# Nanobody changes against a PaaI family thioesterase

An aspartate on a helix near the N-terminus stood out in the binding site of this target, a PaaI family thioesterase from Eubacteriales. Small residues lay beside it, and a proline-rich loop ran nearby.

Target sequence: MKRLNPAHTNALLDMINQAPYFRLLSMEMRELGLGHACLEVDLDKKHHNPFGTVHGGVIASVIDTVTFWAIYGDLEEDSGFTSLDCTVNNLGAINKGRLIAKGKRIKTGRSVCIAEAKVEDESGRLLAFGTSKQMVVRGIQTIDHAIQSLGNPPLPPKFIFEAD

Starting nanobody: QVQLQESGGGLVQAGGSLRLSCAASGTDVEDLSMGWYRQAPGKERELVAGIYRGDSIYYADSVKSRFTISRDNAKNTVYLQMNSLKPEDTAVYYCAAYMSKGSPRFYWGQGTQVTVSS

All structures, and all gains or losses in binding, were computed rather than measured. Numbering is sequential along each chain, not by an antibody scheme. Every change was made in the binder, and each mutant was compared with its parent, the best design up to then.

## Phe106→Thr

Phe106→Thr made predicted binding weaker. In CDR3, phenylalanine had packed on target Pro153. Threonine kept that contact and added hydrogen bonds to target Gln18 and Asn152, which apparently did not make up for the lost ring.

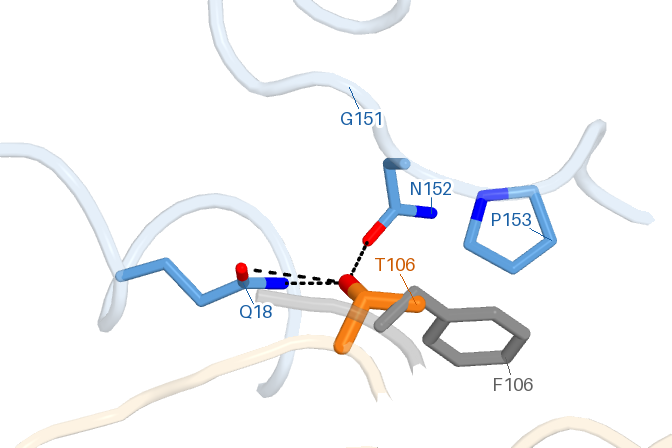
Phe106→Thr with target Gln18, Gly151, Asn152 and Pro153, showing the old side chain in gray, the new in orange and target residues in blue. Throughout, dashed lines are the polar contacts of just the one model drawn; only those that persist from model to model count as bonds in the text.

## Tyr52→Met and Arg105→Tyr

Given Tyr52→Met and Arg105→Tyr, the mutant was expected to fall far short of the parent. It could not be placed reliably on the target. Tyr52 in CDR2 had spanned target Ala7, Ala11 and Pro156, while Arg105 in CDR3 only grazed target Gln18, making the lost ring the likelier cause.

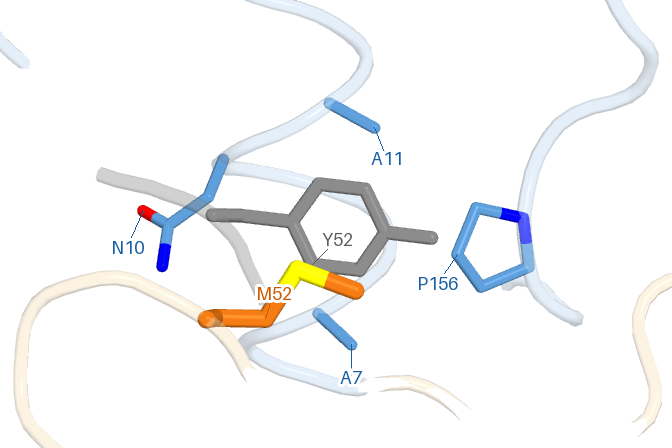
Tyr52→Met with target Ala7, Asn10, Ala11 and Pro156.

## Tyr52→Phe and Ser56→Arg

For Tyr52→Phe with Ser56→Arg, the computed verdict was strongly unfavorable, again without a dependable binding geometry. Ser56 in CDR2 had touched target Ala7 and hydrogen-bonded to Asn10. Either a long, charged arginine there or the loss of the Tyr52 hydroxyl could have been responsible.

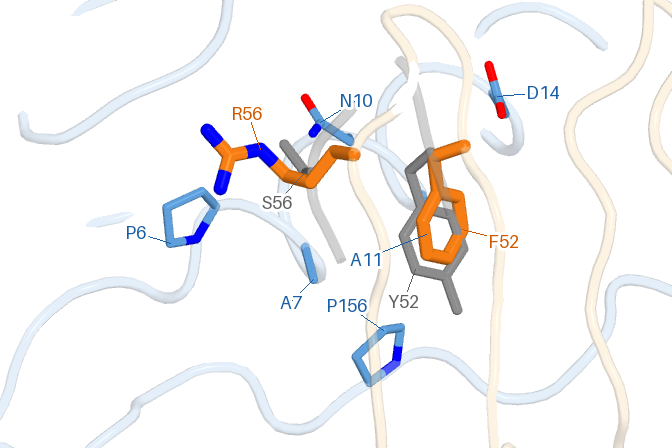
Tyr52→Phe and Ser56→Arg with target Pro6, Ala7, Asn10, Ala11, Asp14 and Pro156.

## Ser33→Val and Tyr58→Arg

Ser33→Val and Tyr58→Arg made modelled binding much weaker and left the complex uncertain. Valine could not supply the hydrogen bond from CDR1 to target Asp14, and arginine replaced a CDR2 ring that had rested on target Pro156 and Pro157. Either may have mattered.

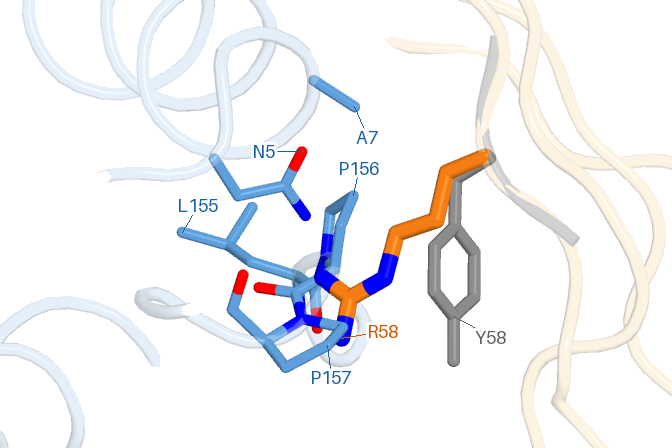
Tyr58→Arg, laid onto the parent's pose, with target Asn5, Ala7, Leu155, Pro156 and Pro157.

## Ser56→Ile

With Ser56→Ile, the mutant was expected to surpass the parent, and it was carried forward. Isoleucine gave up the hydrogen bond to target Asn10 but packed on Pro6 as well as Ala7. Covering this nonpolar patch seemed to outweigh both that bond and some packing lost by binder Arg53 and Pro104.

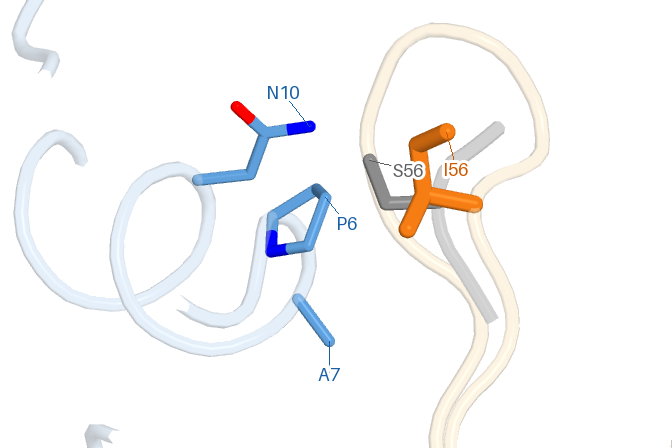
Ser56→Ile with target Pro6, Ala7 and Asn10.

## Tyr58→Glu

The computed verdict on Tyr58→Glu was strongly unfavorable, and no trustworthy complex emerged. Tyrosine had lain against target Pro156 and Pro157. A carboxylate is costly to strip of water and probably gained little from those uncharged rings.

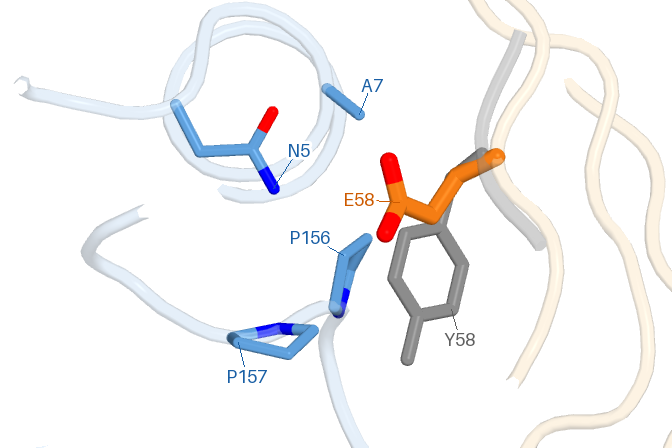
Tyr58→Glu with target Asn5, Ala7, Pro156 and Pro157.

## Tyr58→Asn and Tyr98→Phe

Tyr58→Asn and Tyr98→Phe left predicted binding about the same, so the parent stayed. Asn58 lost target Pro157 but kept Pro156, touched Ala7 and hydrogen-bonded to Asn5. In CDR3, Phe98 packed on target Asp14 and Gln18 as tyrosine had. Framework Tyr37 lost its hydrogen bond to the target's Pro154 backbone. Position 58 could evidently manage without a ring, perhaps because the neutral amide found new partners.

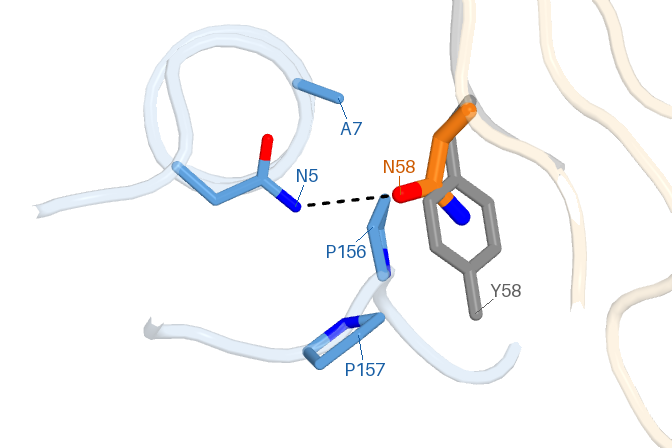
Tyr58→Asn with target Asn5, Ala7, Pro156 and Pro157.

## Ile56→Phe and Arg105→Asn

Given Ile56→Phe and Arg105→Asn, the mutant was expected to bind less well than the parent. Phe56 added target Asn10 to the Pro6 and Ala7 contacts, but binder Arg53 lost its backbone hydrogen bond to Asn10. Position 105 still only brushed target Gln18. The ring may have crowded the helix, though neither change was tested alone.

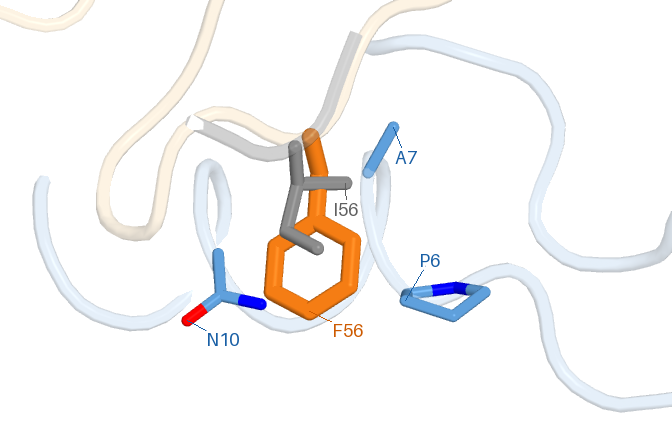
Ile56→Phe with target Pro6, Ala7 and Asn10.

## Tyr52→Leu and Tyr98→Phe

For Tyr52→Leu with Tyr98→Phe, the modelled verdict was heavily unfavorable. Leu52 retained target Ala7 but lost Ala11 and Pro156, while Phe98 preserved its packing. Binder Tyr37 again lost its hydrogen bond, and Tyr58 and Ser103 gained contacts with target Ala7 and Arg23, respectively. Since Phe98 had been tolerated in another pair, the broken bridge between helix and loop was the likelier cause.

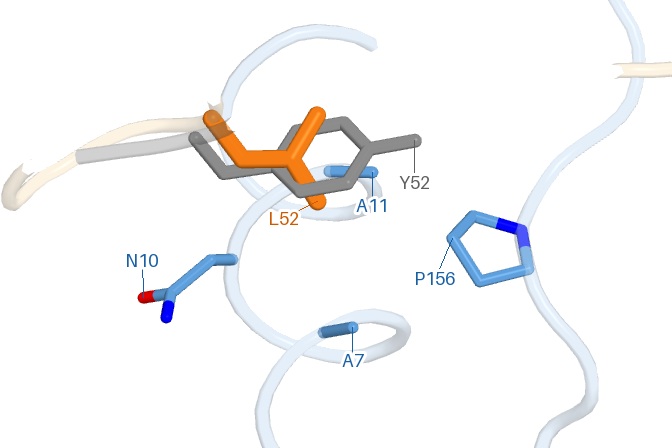
Tyr52→Leu with target Ala7, Asn10, Ala11 and Pro156.

## Ile56→Val and Ser100→Ala

Ile56→Val and Ser100→Ala made no clear difference to predicted binding and were not kept. Valine covered target Pro6 and Ala7 as isoleucine had, suggesting that a smaller branched side chain sufficed. Position 100 in CDR3 made no lasting contact before or after.

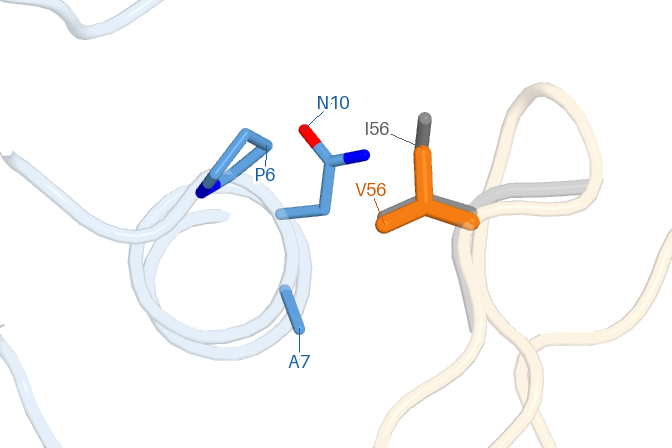
Ile56→Val with target Pro6, Ala7 and Asn10.

## Met99→Gly and Ser100→Arg

With Met99→Gly and Ser100→Arg, the mutant was expected to outbind the parent, which it replaced. Neither original CDR3 residue had steadily touched the target. Arg100 now formed a salt bridge with target Asp14, while Gly99 stayed out of contact and binder Arg53 lost its backbone bond to target Asn10. The charge pair, greater loop flexibility or both may have helped.

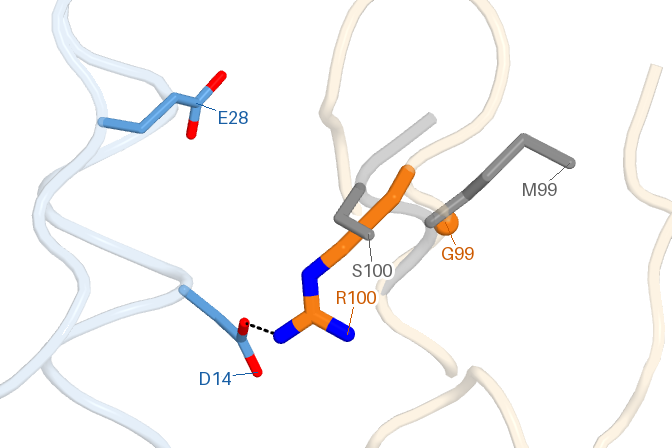
Met99→Gly and Ser100→Arg with target Asp14 and Glu28.

## Tyr98→Arg

The computed verdict on Tyr98→Arg was strongly unfavorable. Arginine kept the packing on target Asp14 and Gln18, added Met15 and hydrogen-bonded to Asn152, but binder Arg100 lost its salt bridge. More contacts did not help, possibly because a flexible cation suited this spot less well than an aromatic ring.

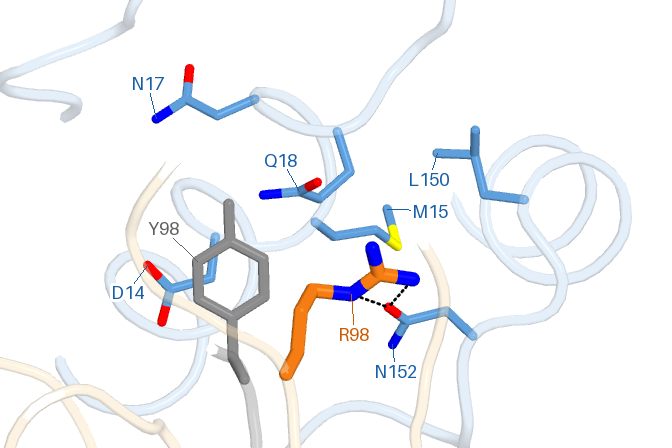
Tyr98→Arg with target Asp14, Met15, Asn17, Gln18, Leu150 and Asn152.

## Ser33→Gly and Ile56→Ser

Ser33→Gly and Ile56→Ser made predicted binding much weaker. Gly33 lost the hydrogen bond to target Asp14. Ser56 regained its bond to target Asn10, as did the binder's Arg53 backbone, but left target Pro6 uncovered. Reversing the earlier gain at 56 probably contributed, and the lost Asp14 bond may have too.

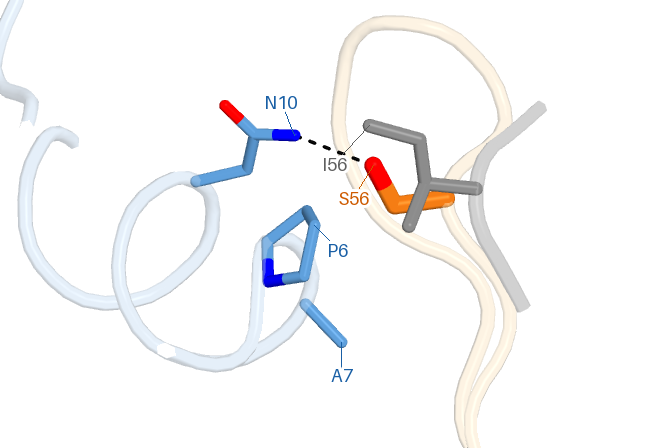
Ile56→Ser with target Pro6, Ala7 and Asn10.

## Phe106→Leu

Given Phe106→Leu, the mutant was expected to roughly equal the parent, which was retained. Leucine kept target Pro153, lost packing on Asn152 and made a backbone hydrogen bond to Gln18. Binder Tyr98 gained a bond to target Asn152 and Pro104 reached target Asn17, while Arg100 lost its salt bridge. These shifts may have balanced out.

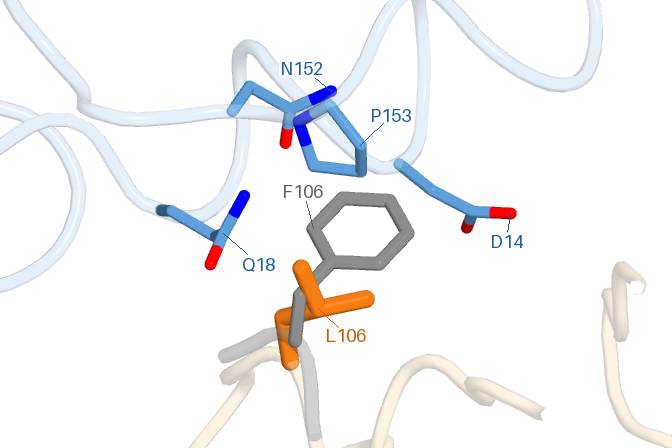
Phe106→Leu with target Asp14, Gln18, Asn152 and Pro153.

## Ser33→Asn and Arg105→Gly

For Ser33→Asn with Arg105→Gly, the modelled verdict was favorable, and both were carried forward. Asn33 preserved the hydrogen bond to target Asp14. Gly105 bonded through its backbone to target Gln18, which arginine had only skimmed. Binder Arg53 re-engaged target Asn10 and Ala96 reached target Pro153, though binder Tyr52 and Tyr98 shed some packing. Glycine may have let CDR3 settle closer, but the two effects were not separated.

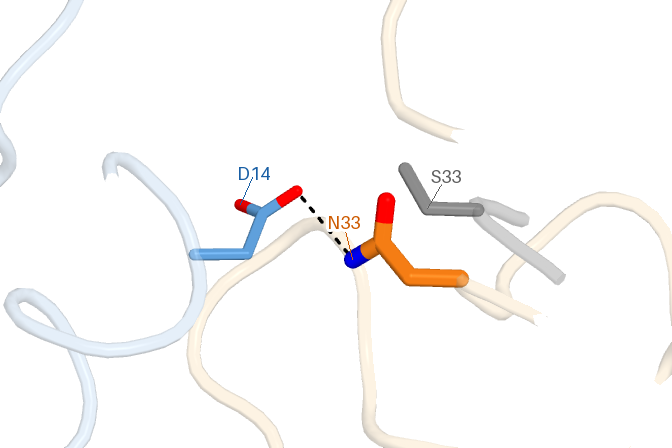
Ser33→Asn with target Asp14.

## Arg100→Ser and Phe106→Thr

Arg100→Ser and Phe106→Thr left predicted binding essentially unchanged and were not adopted. Arg100 had by now only grazed target Asp14, and serine was similarly peripheral. Phe106 had packed on target Gln18 and Leu150 through Pro153, whereas threonine kept Pro153 and hydrogen-bonded to the Gly151 backbone. The contacts did not clearly explain why threonine was tolerated here after its earlier setback.

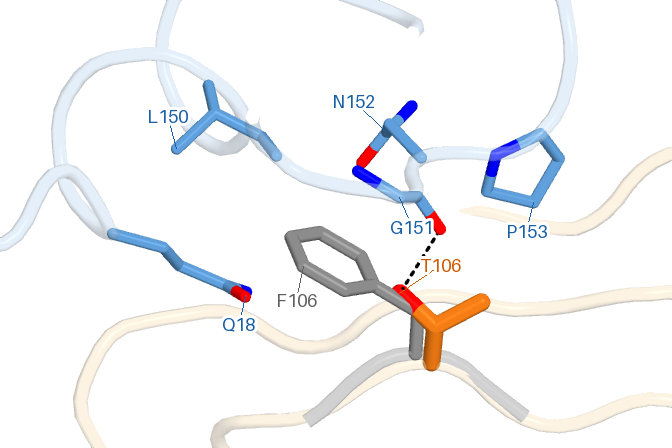
Phe106→Thr with target Gln18, Leu150, Gly151, Asn152 and Pro153.

## Met34→Val and Arg100→Ser

With Met34→Val and Arg100→Ser, the mutant was expected to match the parent, which stayed. Position 34 in CDR1 had no steady target contact, and either residue at 100 scarcely reached target Asp14. Arg100 therefore seemed dispensable in this background.

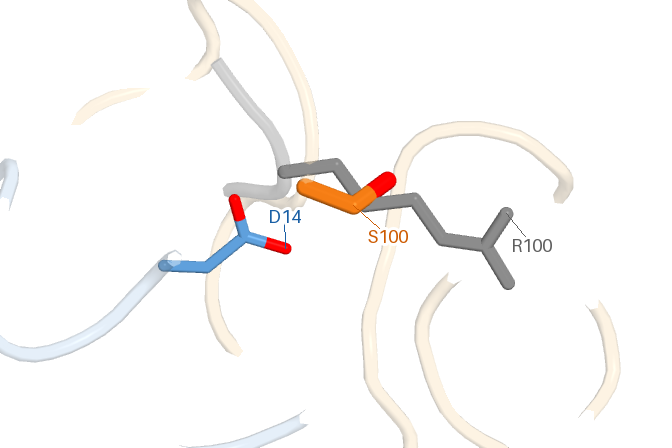
Arg100→Ser with target Asp14.

## The final design

The best design carried Ser33→Asn, Ser56→Ile, Met99→Gly, Ser100→Arg and Arg105→Gly. It was predicted to bind far better than the start, with a confidently modelled interface.

Final nanobody: QVQLQESGGGLVQAGGSLRLSCAASGTDVEDLNMGWYRQAPGKERELVAGIYRGDIIYYADSVKSRFTISRDNAKNTVYLQMNSLKPEDTAVYYCAAYGRKGSPGFYWGQGTQVTVSS

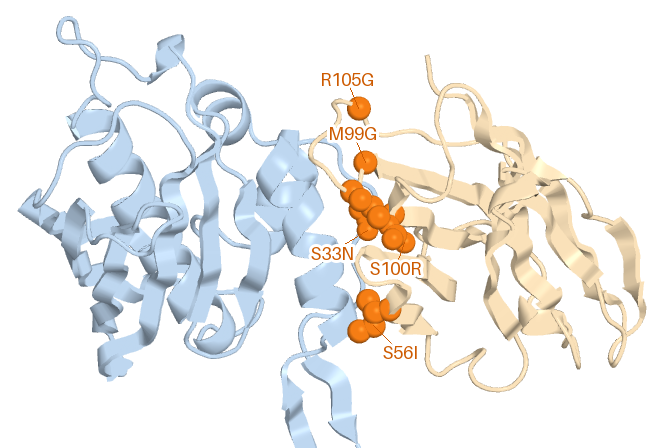
The final complex, with the target in pale blue, the binder in pale orange and side chains differing from the start as orange spheres.

## What the target wants

On the target's helix, the predictions favored surrounding Asp14 with a hydrogen-bond donor at binder position 33 (serine or asparagine), an aromatic ring at 98 and a salt bridge from Arg53, which was never varied. Beside target Ala7, binder position 56 did best with isoleucine or valine. Tyr52 linked the helix to target Pro156, and every mutant replacing it fared much worse, though each carried a second change.

The target's proline-rich loop was met by mostly aromatic and nonpolar binder residues: framework Tyr37, Leu47 and Trp108, all unvaried, plus Tyr58 and Phe106. Asparagine at 58 was tolerated in a pair, as was leucine alone at 106, while threonine at 106 depended on context. Glycines at 99 and 105 each belonged to a favorable pair.

The predictions argued against glutamate at 58, arginine at 98 and serine at 56. On evidence from pairs only, they also disfavored bulky residues at 56, arginine at 58 and giving up the hydrogen bond at 33.